# Varying an antibody Fv against ribosomal protein S19

The starting design was an antibody Fv whose loops sat against a largely helical patch of 40S ribosomal protein S19 from Euryarchaeota. All structures and effects on binding here were computed from a model's assessment of the interface, not measured.

Target sequence: MQKRQIDIVKNHILRRFLNKTMIGMNYVNRQNIHVKKIGGDIVQKAIDELIKDGFLETHHKDCISINPRMLKSIGEHLEKS

Starting design: VH: QVQLQESGPGLVKPSETLSLTCTVSGFSVSGYDLHWVRQAPGKGLEWLGVIEDDGDTSYNTPFTSRLTISVDTSKNQFSLKLSSVTAADTAVYYCARHHLGALDHWGQGTLVTVSS VL: EIVLTQSPDFQSVTPKEKVTITCRASQSVSYNLHWYQQKPDQSPKLLIKHISMLASGIPSRFSGSGSGTDFTLTINSLEAEDAATYYCQQLVSDIQTFGQGTKLEIK

Predicted structure:
Amino acid sequence: MQKRQIDIVKNHILRRFLNKTMIGMNYVNRQNIHVKKIGGDIVQKAIDELIKDGFLETHHKDCISINPRMLKSIGEHLEKS
Amino acid sequence: QVQLQESGPGLVKPSETLSLTCTVSGFSVSGYDLHWVRQAPGKGLEWLGVIEDDGDTSYNTPFTSRLTISVDTSKNQFSLKLSSVTAADTAVYYCARHHLGALDHWGQGTLVTVSS
Amino acid sequence: EIVLTQSPDFQSVTPKEKVTITCRASQSVSYNLHWYQQKPDQSPKLLIKHISMLASGIPSRFSGSGSGTDFTLTINSLEAEDAATYYCQQLVSDIQTFGQGTKLEIK
């Protein structure tokens, strides 16, 4: 049940990053990421999973953006969801 | 399949409020960022604003005092209201879906003429 | 505000020629540059996203390239149906901007 919520949060983060253009060197501090009605610990765990998936890349320890090499894979992933 | 369609009055008097509705099918308005774009006759595309999937709005600078974008999830619609119109607001108005970083589907467009 | 300047404004072209349209941004837009095609009396259609990724159903004669501030849309072996106005668009931050458009006509 909690894993299903984290999948919804992961997809929301990816859609937001694509639409806000957080790709490659246009990165944001992960502590500034908020999802309405979702606790911060679940958001940070979702970010960790997205990094492990290769969809997000890290910059300067705590900053993240979409990995540009994965743009097509992210699109295919979100179409399935 | 994914479709968007604009509707509303084609003629609006100066100083009044232009009101348009975009009805969508093939997706839920609550899952996407949704945009309004207009095009004056013979001119280029002008972005008006967006309503995000969480209800937050952002408007192009010239329109911040006159433009309201809203969503009605129960009708699967989103709307534009532009107050205090002048002849300069005569244009074809498009609604569009923001998906995977780009505006991937657009409505047919509706011409709104501002004239006395 | 990021300004997108397209070149040329207008081009009259012969079928089967290679056509190049440029878009120059006033500052870097990273991967956030997209191209739209608008045929006469039609709504815009997404052509290319993120500089070089063809949208679904777009013929392979279209391609996009570039980086930073300088971007190019290429039509390899122009077809008569490609007569249209082409717009570049940037999506950096919450403000979106279109280029002024490039109109292609067939000779």

HC and LC mark the antibody's heavy and light chains, each numbered sequentially. Residues without either label belong to the target.

At the centre of the site, target Asn19 formed hydrogen bonds with HC Asp33, HC His98 and the backbone of HC Gly101. Nearby, HC Glu52 and LC Asp94 made salt bridges to Lys20, and HC Asp54 paired with Arg16. HC His99 hydrogen-bonded to Glu79, while HC Leu100 lay against Leu18, Gly75, Leu78 and Glu79.

In the light chain, LC Tyr31 covered Ile23 and Pro68, LC His50 met Leu71, and LC Met53 rested on Leu71 and Lys72. LC Asn32 and the backbone of LC Leu91 hydrogen-bonded to Thr21.

## 1. HC Leu100 to Thr

Mutating HC Leu100 to Thr left predicted binding essentially unchanged. The shorter side chain kept Leu18 and Leu78 but no longer reached Gly75 or Glu79, and some light-chain hydrogen bonding to Thr21 disappeared. Those contacts seemed dispensable here. The starting design remained the incumbent, the best design so far and the basis for the next candidate.

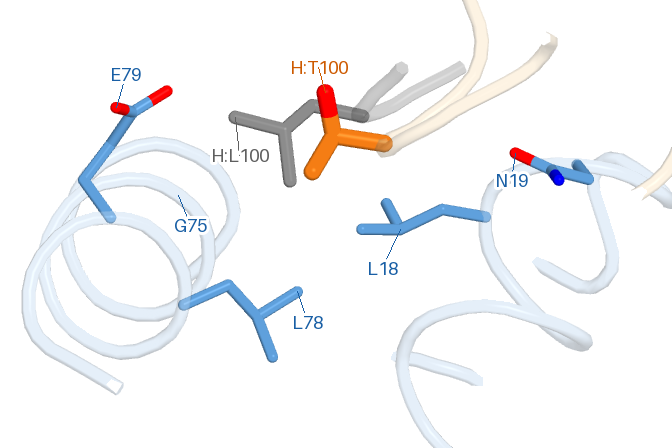
HC Leu100 to Thr, with the old side chain gray, the new one orange, and target Leu18, Gly75, Leu78 and Glu79 blue. The close-ups each come from a single predicted structure, whose polar contacts are dashed; the text goes by what most predictions agree on, which may be fewer bonds.

## 2. HC Asp33 to Ser and LC His50 to Tyr

Together, HC Asp33 to Ser and LC His50 to Tyr reduced predicted binding. The aspartate had bonded to Asn19 and the histidine had touched Leu71, but the candidate could not be placed reliably on the target. Serine may have been too short to reach Asn19, though neither mutation was tested alone.

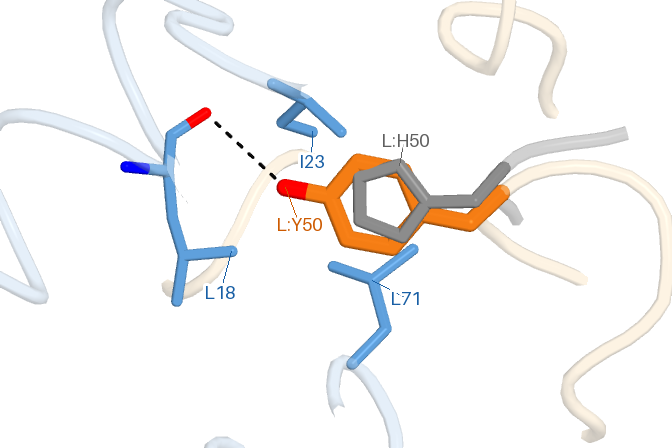
LC His50 to Tyr beside target Leu18, Ile23 and Leu71.

## 3. HC Glu52 to Gly and LC Tyr31 to Leu

This candidate combined HC Glu52 to Gly with LC Tyr31 to Leu, and predicted binding was sharply reduced. No dependable arrangement of the complex emerged. The mutations removed both an acid paired with Lys20 and the aromatic ring over Ile23 and Pro68, and either loss could have mattered.

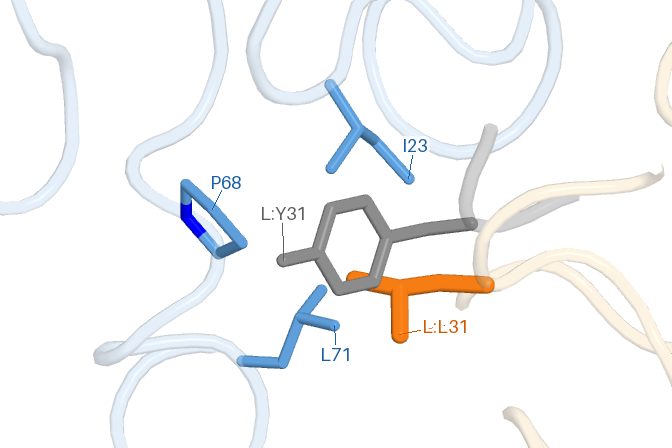
LC Tyr31 to Leu near target Ile23, Pro68 and Leu71.

## 4. HC Leu100 to Val

With HC Leu100 mutated to Val, predicted binding stayed about the same. Valine retained Leu18, Gly75 and Leu78 but let go of Glu79. Elsewhere, HC Asp53 gained a hydrogen bond to His12, LC Tyr31 reached Leu71, and LC Asn32 lost its bond to the Thr21 backbone. A smaller hydrophobic group apparently sufficed, but the incumbent stayed.

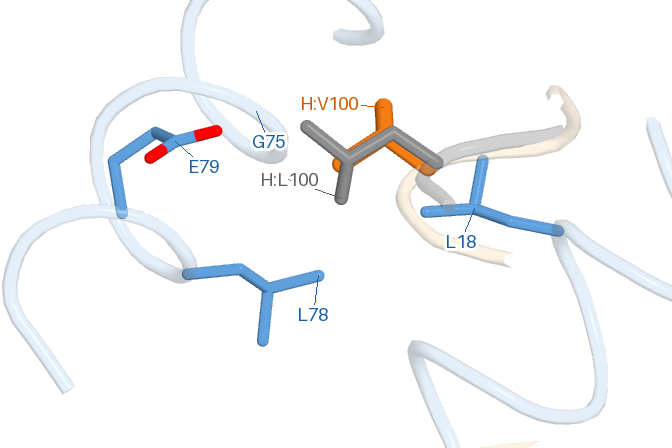
HC Leu100 to Val among target Leu18, Gly75, Leu78 and Glu79.

## 5. HC His99 to Asp

Changing HC His99 to Asp reduced predicted binding. Histidine had hydrogen-bonded to Glu79, whereas aspartate would bring a negative charge close to that acid. Repulsion was a plausible cause, although the candidate's placement was too uncertain to show it.

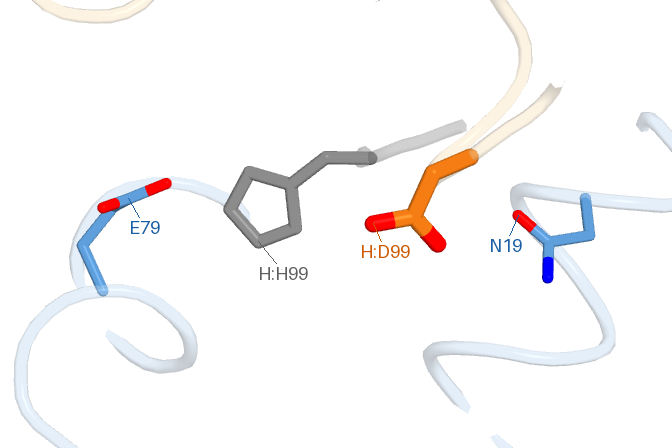
HC His99 to Asp with target Asn19 and Glu79.

## 6. LC Leu91 to Glu

When LC Leu91 was mutated to Glu, predicted binding was greatly reduced. Leucine had bonded to Thr21 through its backbone, which glutamate could also do in principle, so that contact did not explain the result. The new charge may have unsettled the loop, but there was no reliable structure to check.

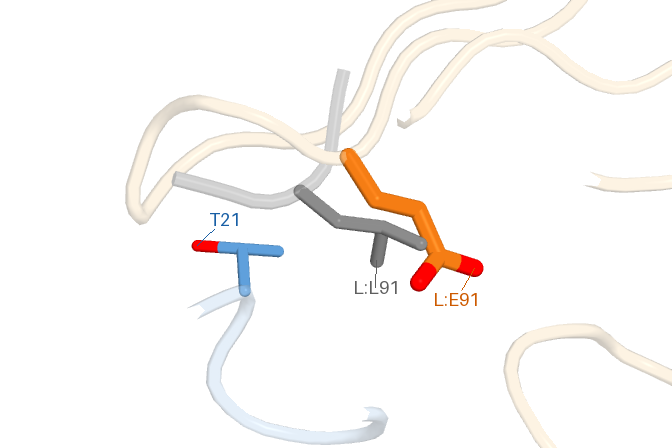
LC Leu91 to Glu next to target Thr21.

## 7. LC Tyr31 to Trp

LC Tyr31 to Trp improved predicted binding. Tryptophan covered Ile23 and Pro68 as tyrosine had, and its broader ring system probably suited those nonpolar side chains better. Meanwhile, HC His98 switched from its side chain to its backbone in bonding to Asn19, and HC Leu100 lost touch with Gly75. This candidate became the incumbent.

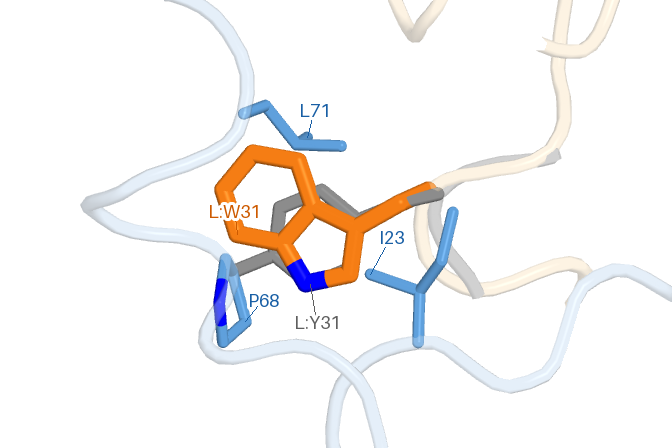
LC Tyr31 to Trp with target Ile23, Pro68 and Leu71.

## 8. HC Asp53 to Glu

Lengthening HC Asp53 to Glu improved predicted binding. In the incumbent, the aspartate formed a salt bridge with Arg16. Glutamate preserved that pairing and also lay against the arginine, suggesting that its extra methylene allowed a closer fit with the same charge. The mutation was carried forward alongside LC Trp31.

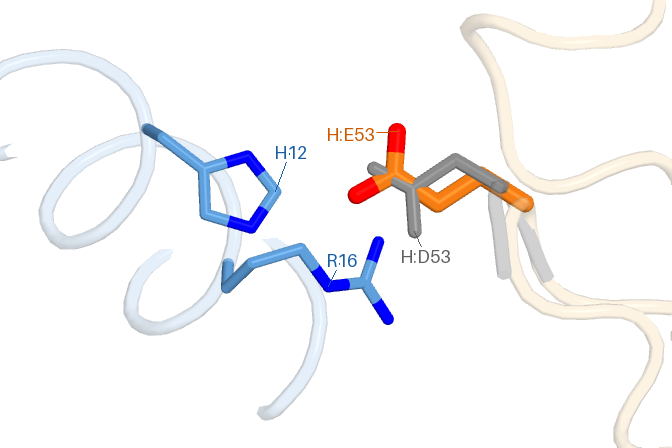
HC Asp53 to Glu beside target His12 and Arg16.

## 9. HC Leu100 to Ile

After HC Leu100 was changed to Ile, predicted binding was sharply reduced. Leucine had contacted Leu18, Leu78 and Glu79, with a backbone hydrogen bond to Asn19. Isoleucine kept the packing and added Gly75, but lacked that bond. These small differences hardly explained so large a drop. Nor did branching near the backbone, which threonine and valine had brought to the starting design without harm.

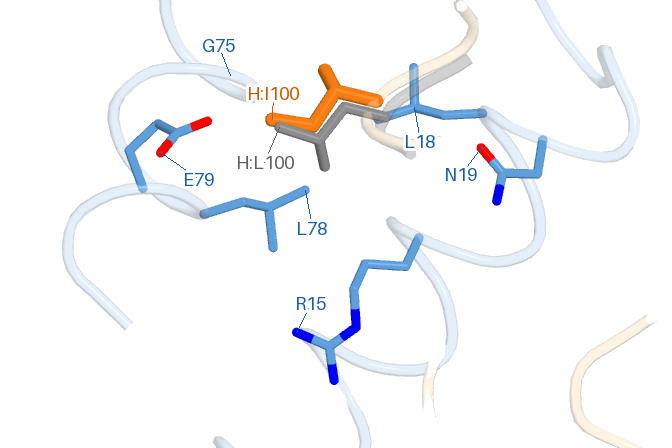
HC Leu100 to Ile among target Leu18, Asn19, Gly75, Leu78 and Glu79.

## 10. LC Asn32 to Phe

The mutation of LC Asn32 to Phe greatly reduced predicted binding. Asparagine had sat against Thr21, and the candidate yielded no trustworthy complex. A bulky ring may simply not have fitted so close to the target's loop.

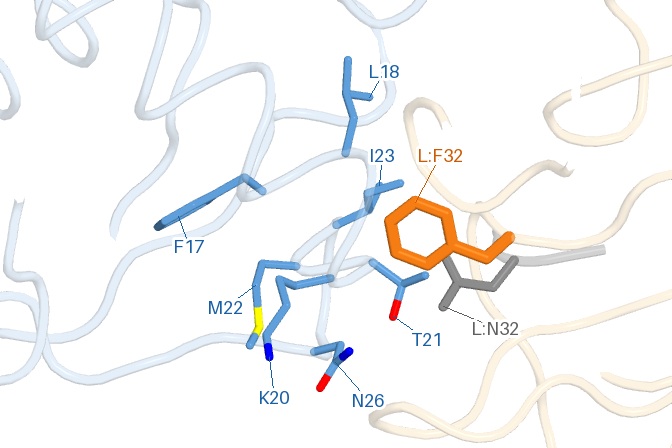
LC Asn32 to Phe, overlaid on the incumbent's pose, near target Lys20, Thr21, Met22 and Ile23.

## 11. LC Ser30 to Ile and LC Leu91 to Tyr

Pairing LC Ser30 to Ile with LC Leu91 to Tyr left predicted binding much reduced. The old residues had only grazed Ile23 and Thr21, respectively. Isoleucine now leaned on Ile23, while tyrosine met Asn19 and bonded to Thr21 through its backbone.

The rest of the interface shifted too. HC Glu53 traded its packing against Arg16 for contacts with His12, HC His98 lost its backbone bond to Asn19, and Leu18 gained LC Trp31 but lost HC Leu100. The new contacts may have displaced more valuable ones, though neither mutation could be singled out.

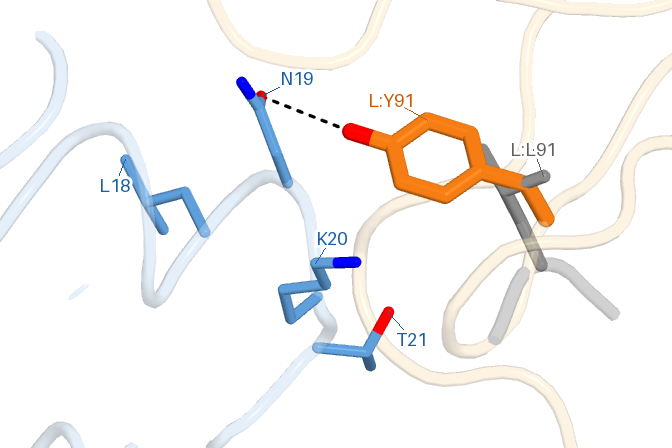
LC Leu91 to Tyr with target Leu18, Asn19, Lys20 and Thr21.

## 12. HC Glu52 to Tyr and LC Val92 to Trp

For the candidate carrying HC Glu52 to Tyr and LC Val92 to Trp, predicted binding was strongly reduced. The glutamate had by now bridged both Arg16 and Lys20, while the valine only brushed Thr21. With the new placement uncertain, lost charge pairing and crowding by the large rings both remained possible explanations.

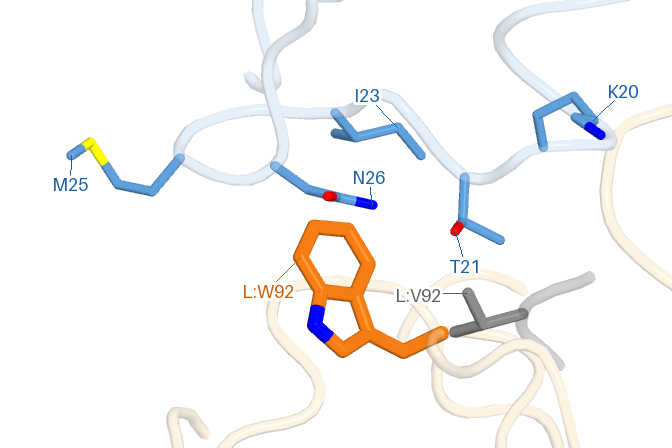
LC Val92 to Trp, overlaid on the incumbent's pose, near target Lys20, Thr21, Ile23, Met25 and Asn26.

## 13. LC His50 to Phe and LC Met53 to Ile

LC His50 to Phe and LC Met53 to Ile together improved predicted binding. Where histidine had reached only Leu71, phenylalanine also met Leu18 and Ile23. Isoleucine preserved methionine's contacts with Leu71 and Lys72. Fuller coverage of this hydrophobic patch probably helped, although each mutation's share was unknown. Both joined the incumbent.

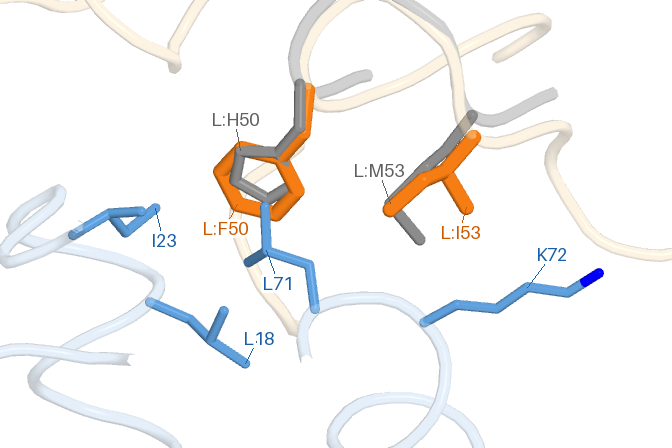
LC His50 to Phe and LC Met53 to Ile against target Leu18, Ile23, Leu71 and Lys72.

## 14. HC His98 to Leu

Mutating HC His98 to Leu reduced predicted binding. Leucine still touched Asn19, but the backbone hydrogen bond to it was gone, as was HC Glu53's packing against Arg16. The histidine side chain may have helped hold its own backbone in position.

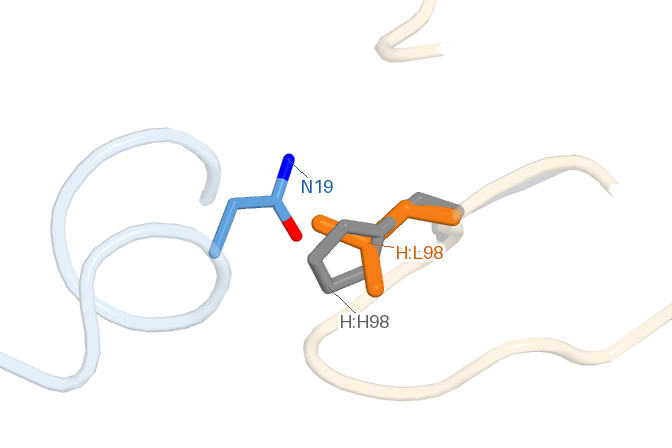
HC His98 to Leu beside target Asn19.

## 15. HC His98 to Ser

With HC His98 changed to Ser, predicted binding was greatly reduced. Serine scarcely reached Asn19 and lacked the backbone bond. Arg16 also lost HC Glu53's packing and a salt bridge that HC Asp33 had made in the incumbent. New contacts from HC Leu100 to Gly75 and from LC Asn32 to Thr21 apparently could not compensate.

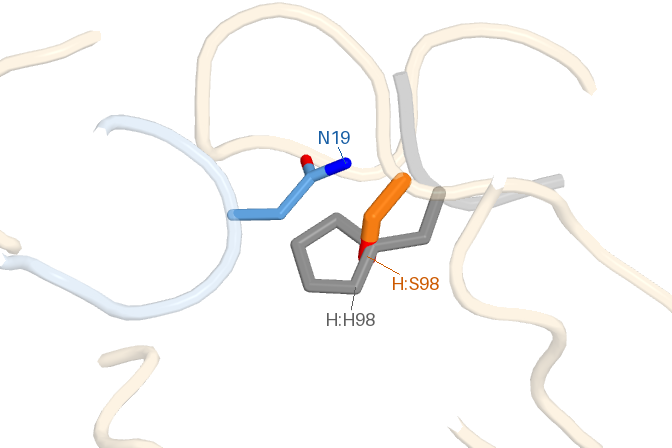
HC His98 to Ser with target Asn19.

## 16. HC Glu52 to Val and LC Trp31 to Leu

The combination of HC Glu52 to Val and LC Trp31 to Leu reduced predicted binding. Valine gave up the salt bridges to Arg16 and Lys20 and merely skimmed the arginine. Tryptophan had spanned Ile23, Pro68 and Leu71, whereas leucine held only Pro68. Lost charge, lost coverage or both could have been responsible.

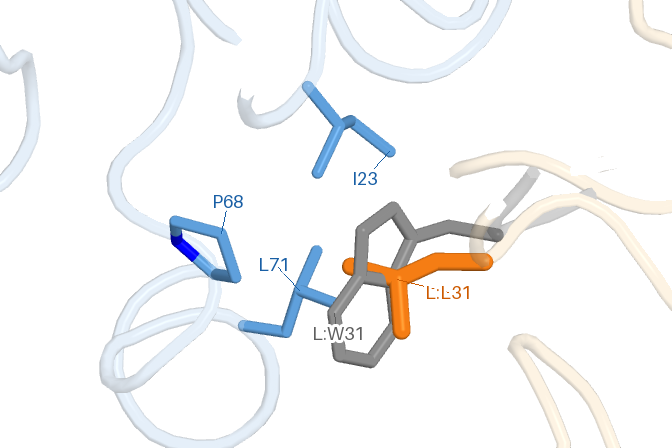
LC Trp31 to Leu near target Ile23, Pro68 and Leu71.

## 17. HC His98 to Phe

HC His98 to Phe sharply reduced predicted binding. The ring rested on Asn19 without the backbone bond, and although LC Asn32 gained a hydrogen bond to Thr21, Arg16 lost its salt bridges to HC Asp33 and HC Glu53, along with the latter's packing. Aromatic character alone did not seem to replace histidine's particular size and polarity.

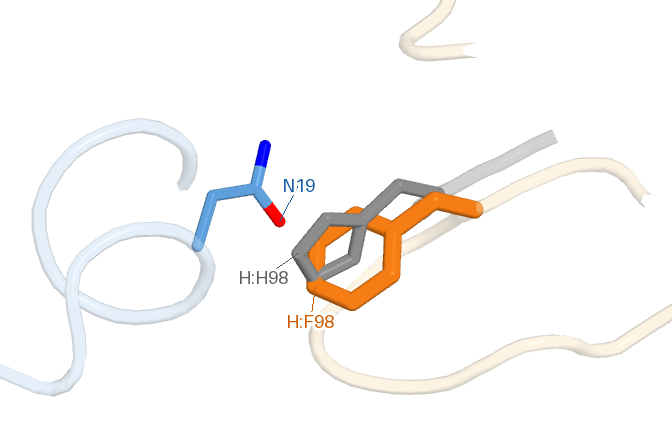
HC His98 to Phe next to target Asn19.

## 18. HC Glu53 to Asn

When HC Glu53 became Asn, predicted binding was reduced. The shorter, neutral amide offered Arg16 a hydrogen bond in place of a salt bridge and packing. Taken with the earlier aspartate, this suggested that both reach and charge counted here.

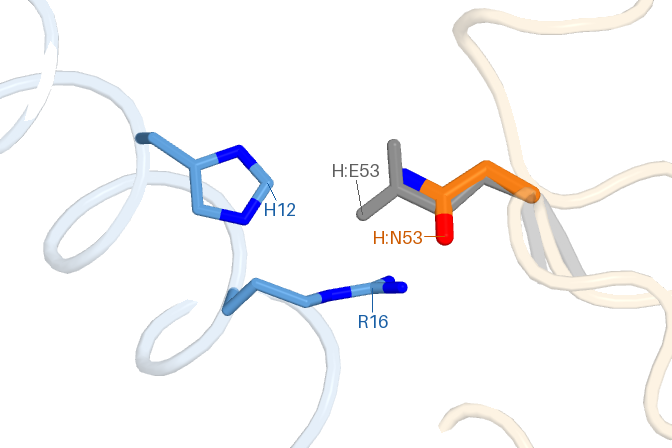
HC Glu53 to Asn beside target His12 and Arg16.

## The resulting design and what the target wants

The best design overall was candidate 13, carrying HC Asp53 to Glu, LC Tyr31 to Trp, LC His50 to Phe and LC Met53 to Ile. Its predicted binding was greatly improved over the start, and its interface was modelled with confidence.

Final design: VH: QVQLQESGPGLVKPSETLSLTCTVSGFSVSGYDLHWVRQAPGKGLEWLGVIEEDGDTSYNTPFTSRLTISVDTSKNQFSLKLSSVTAADTAVYYCARHHLGALDHWGQGTLVTVSS VL: EIVLTQSPDFQSVTPKEKVTITCRASQSVSWNLHWYQQKPDQSPKLLIKFISILASGIPSRFSGSGSGTDFTLTINSLEAEDAATYYCQQLVSDIQTFGQGTKLEIK

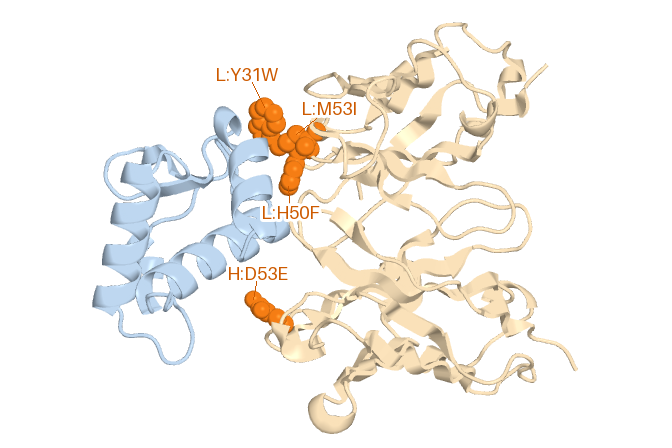
The whole final complex, with the target pale blue, the binder pale orange and the side chains that differ from the start as orange spheres.

The predictions favored acidic side chains facing target Arg16 and Lys20. HC Asp33, HC Glu52 and HC Glu53 all paired with the arginine, and HC Glu52 also reached the lysine. The clearest evidence came from HC position 53, where glutamate outperformed both aspartate and asparagine. The other acids were only replaced in double mutants, all of which fared worse.

Across Leu18, Ile23, Pro68 and Leu71, the predictions favored broad hydrophobic coverage: tryptophan at LC position 31, and LC Phe50 together with LC Ile53. HC Leu100 supplied packing against Leu18 and Leu78. Valine and threonine were tolerated there in the starting design, but isoleucine was costly in a later one.

Around Asn19 and Thr21, the predictions favored preserving the existing fit. That meant histidine at HC position 98, a compact LC Asn32, and the backbone hydrogen bonds from HC Gly101 and LC Leu91. Changes to avoid included an acid at HC position 99 or LC position 91, and a large ring at LC position 32. Candidates with rings at LC positions 91 or 92 also fared badly, though each carried another mutation. Extra contacts appeared to help only while the network around Arg16 and Asn19 stayed intact.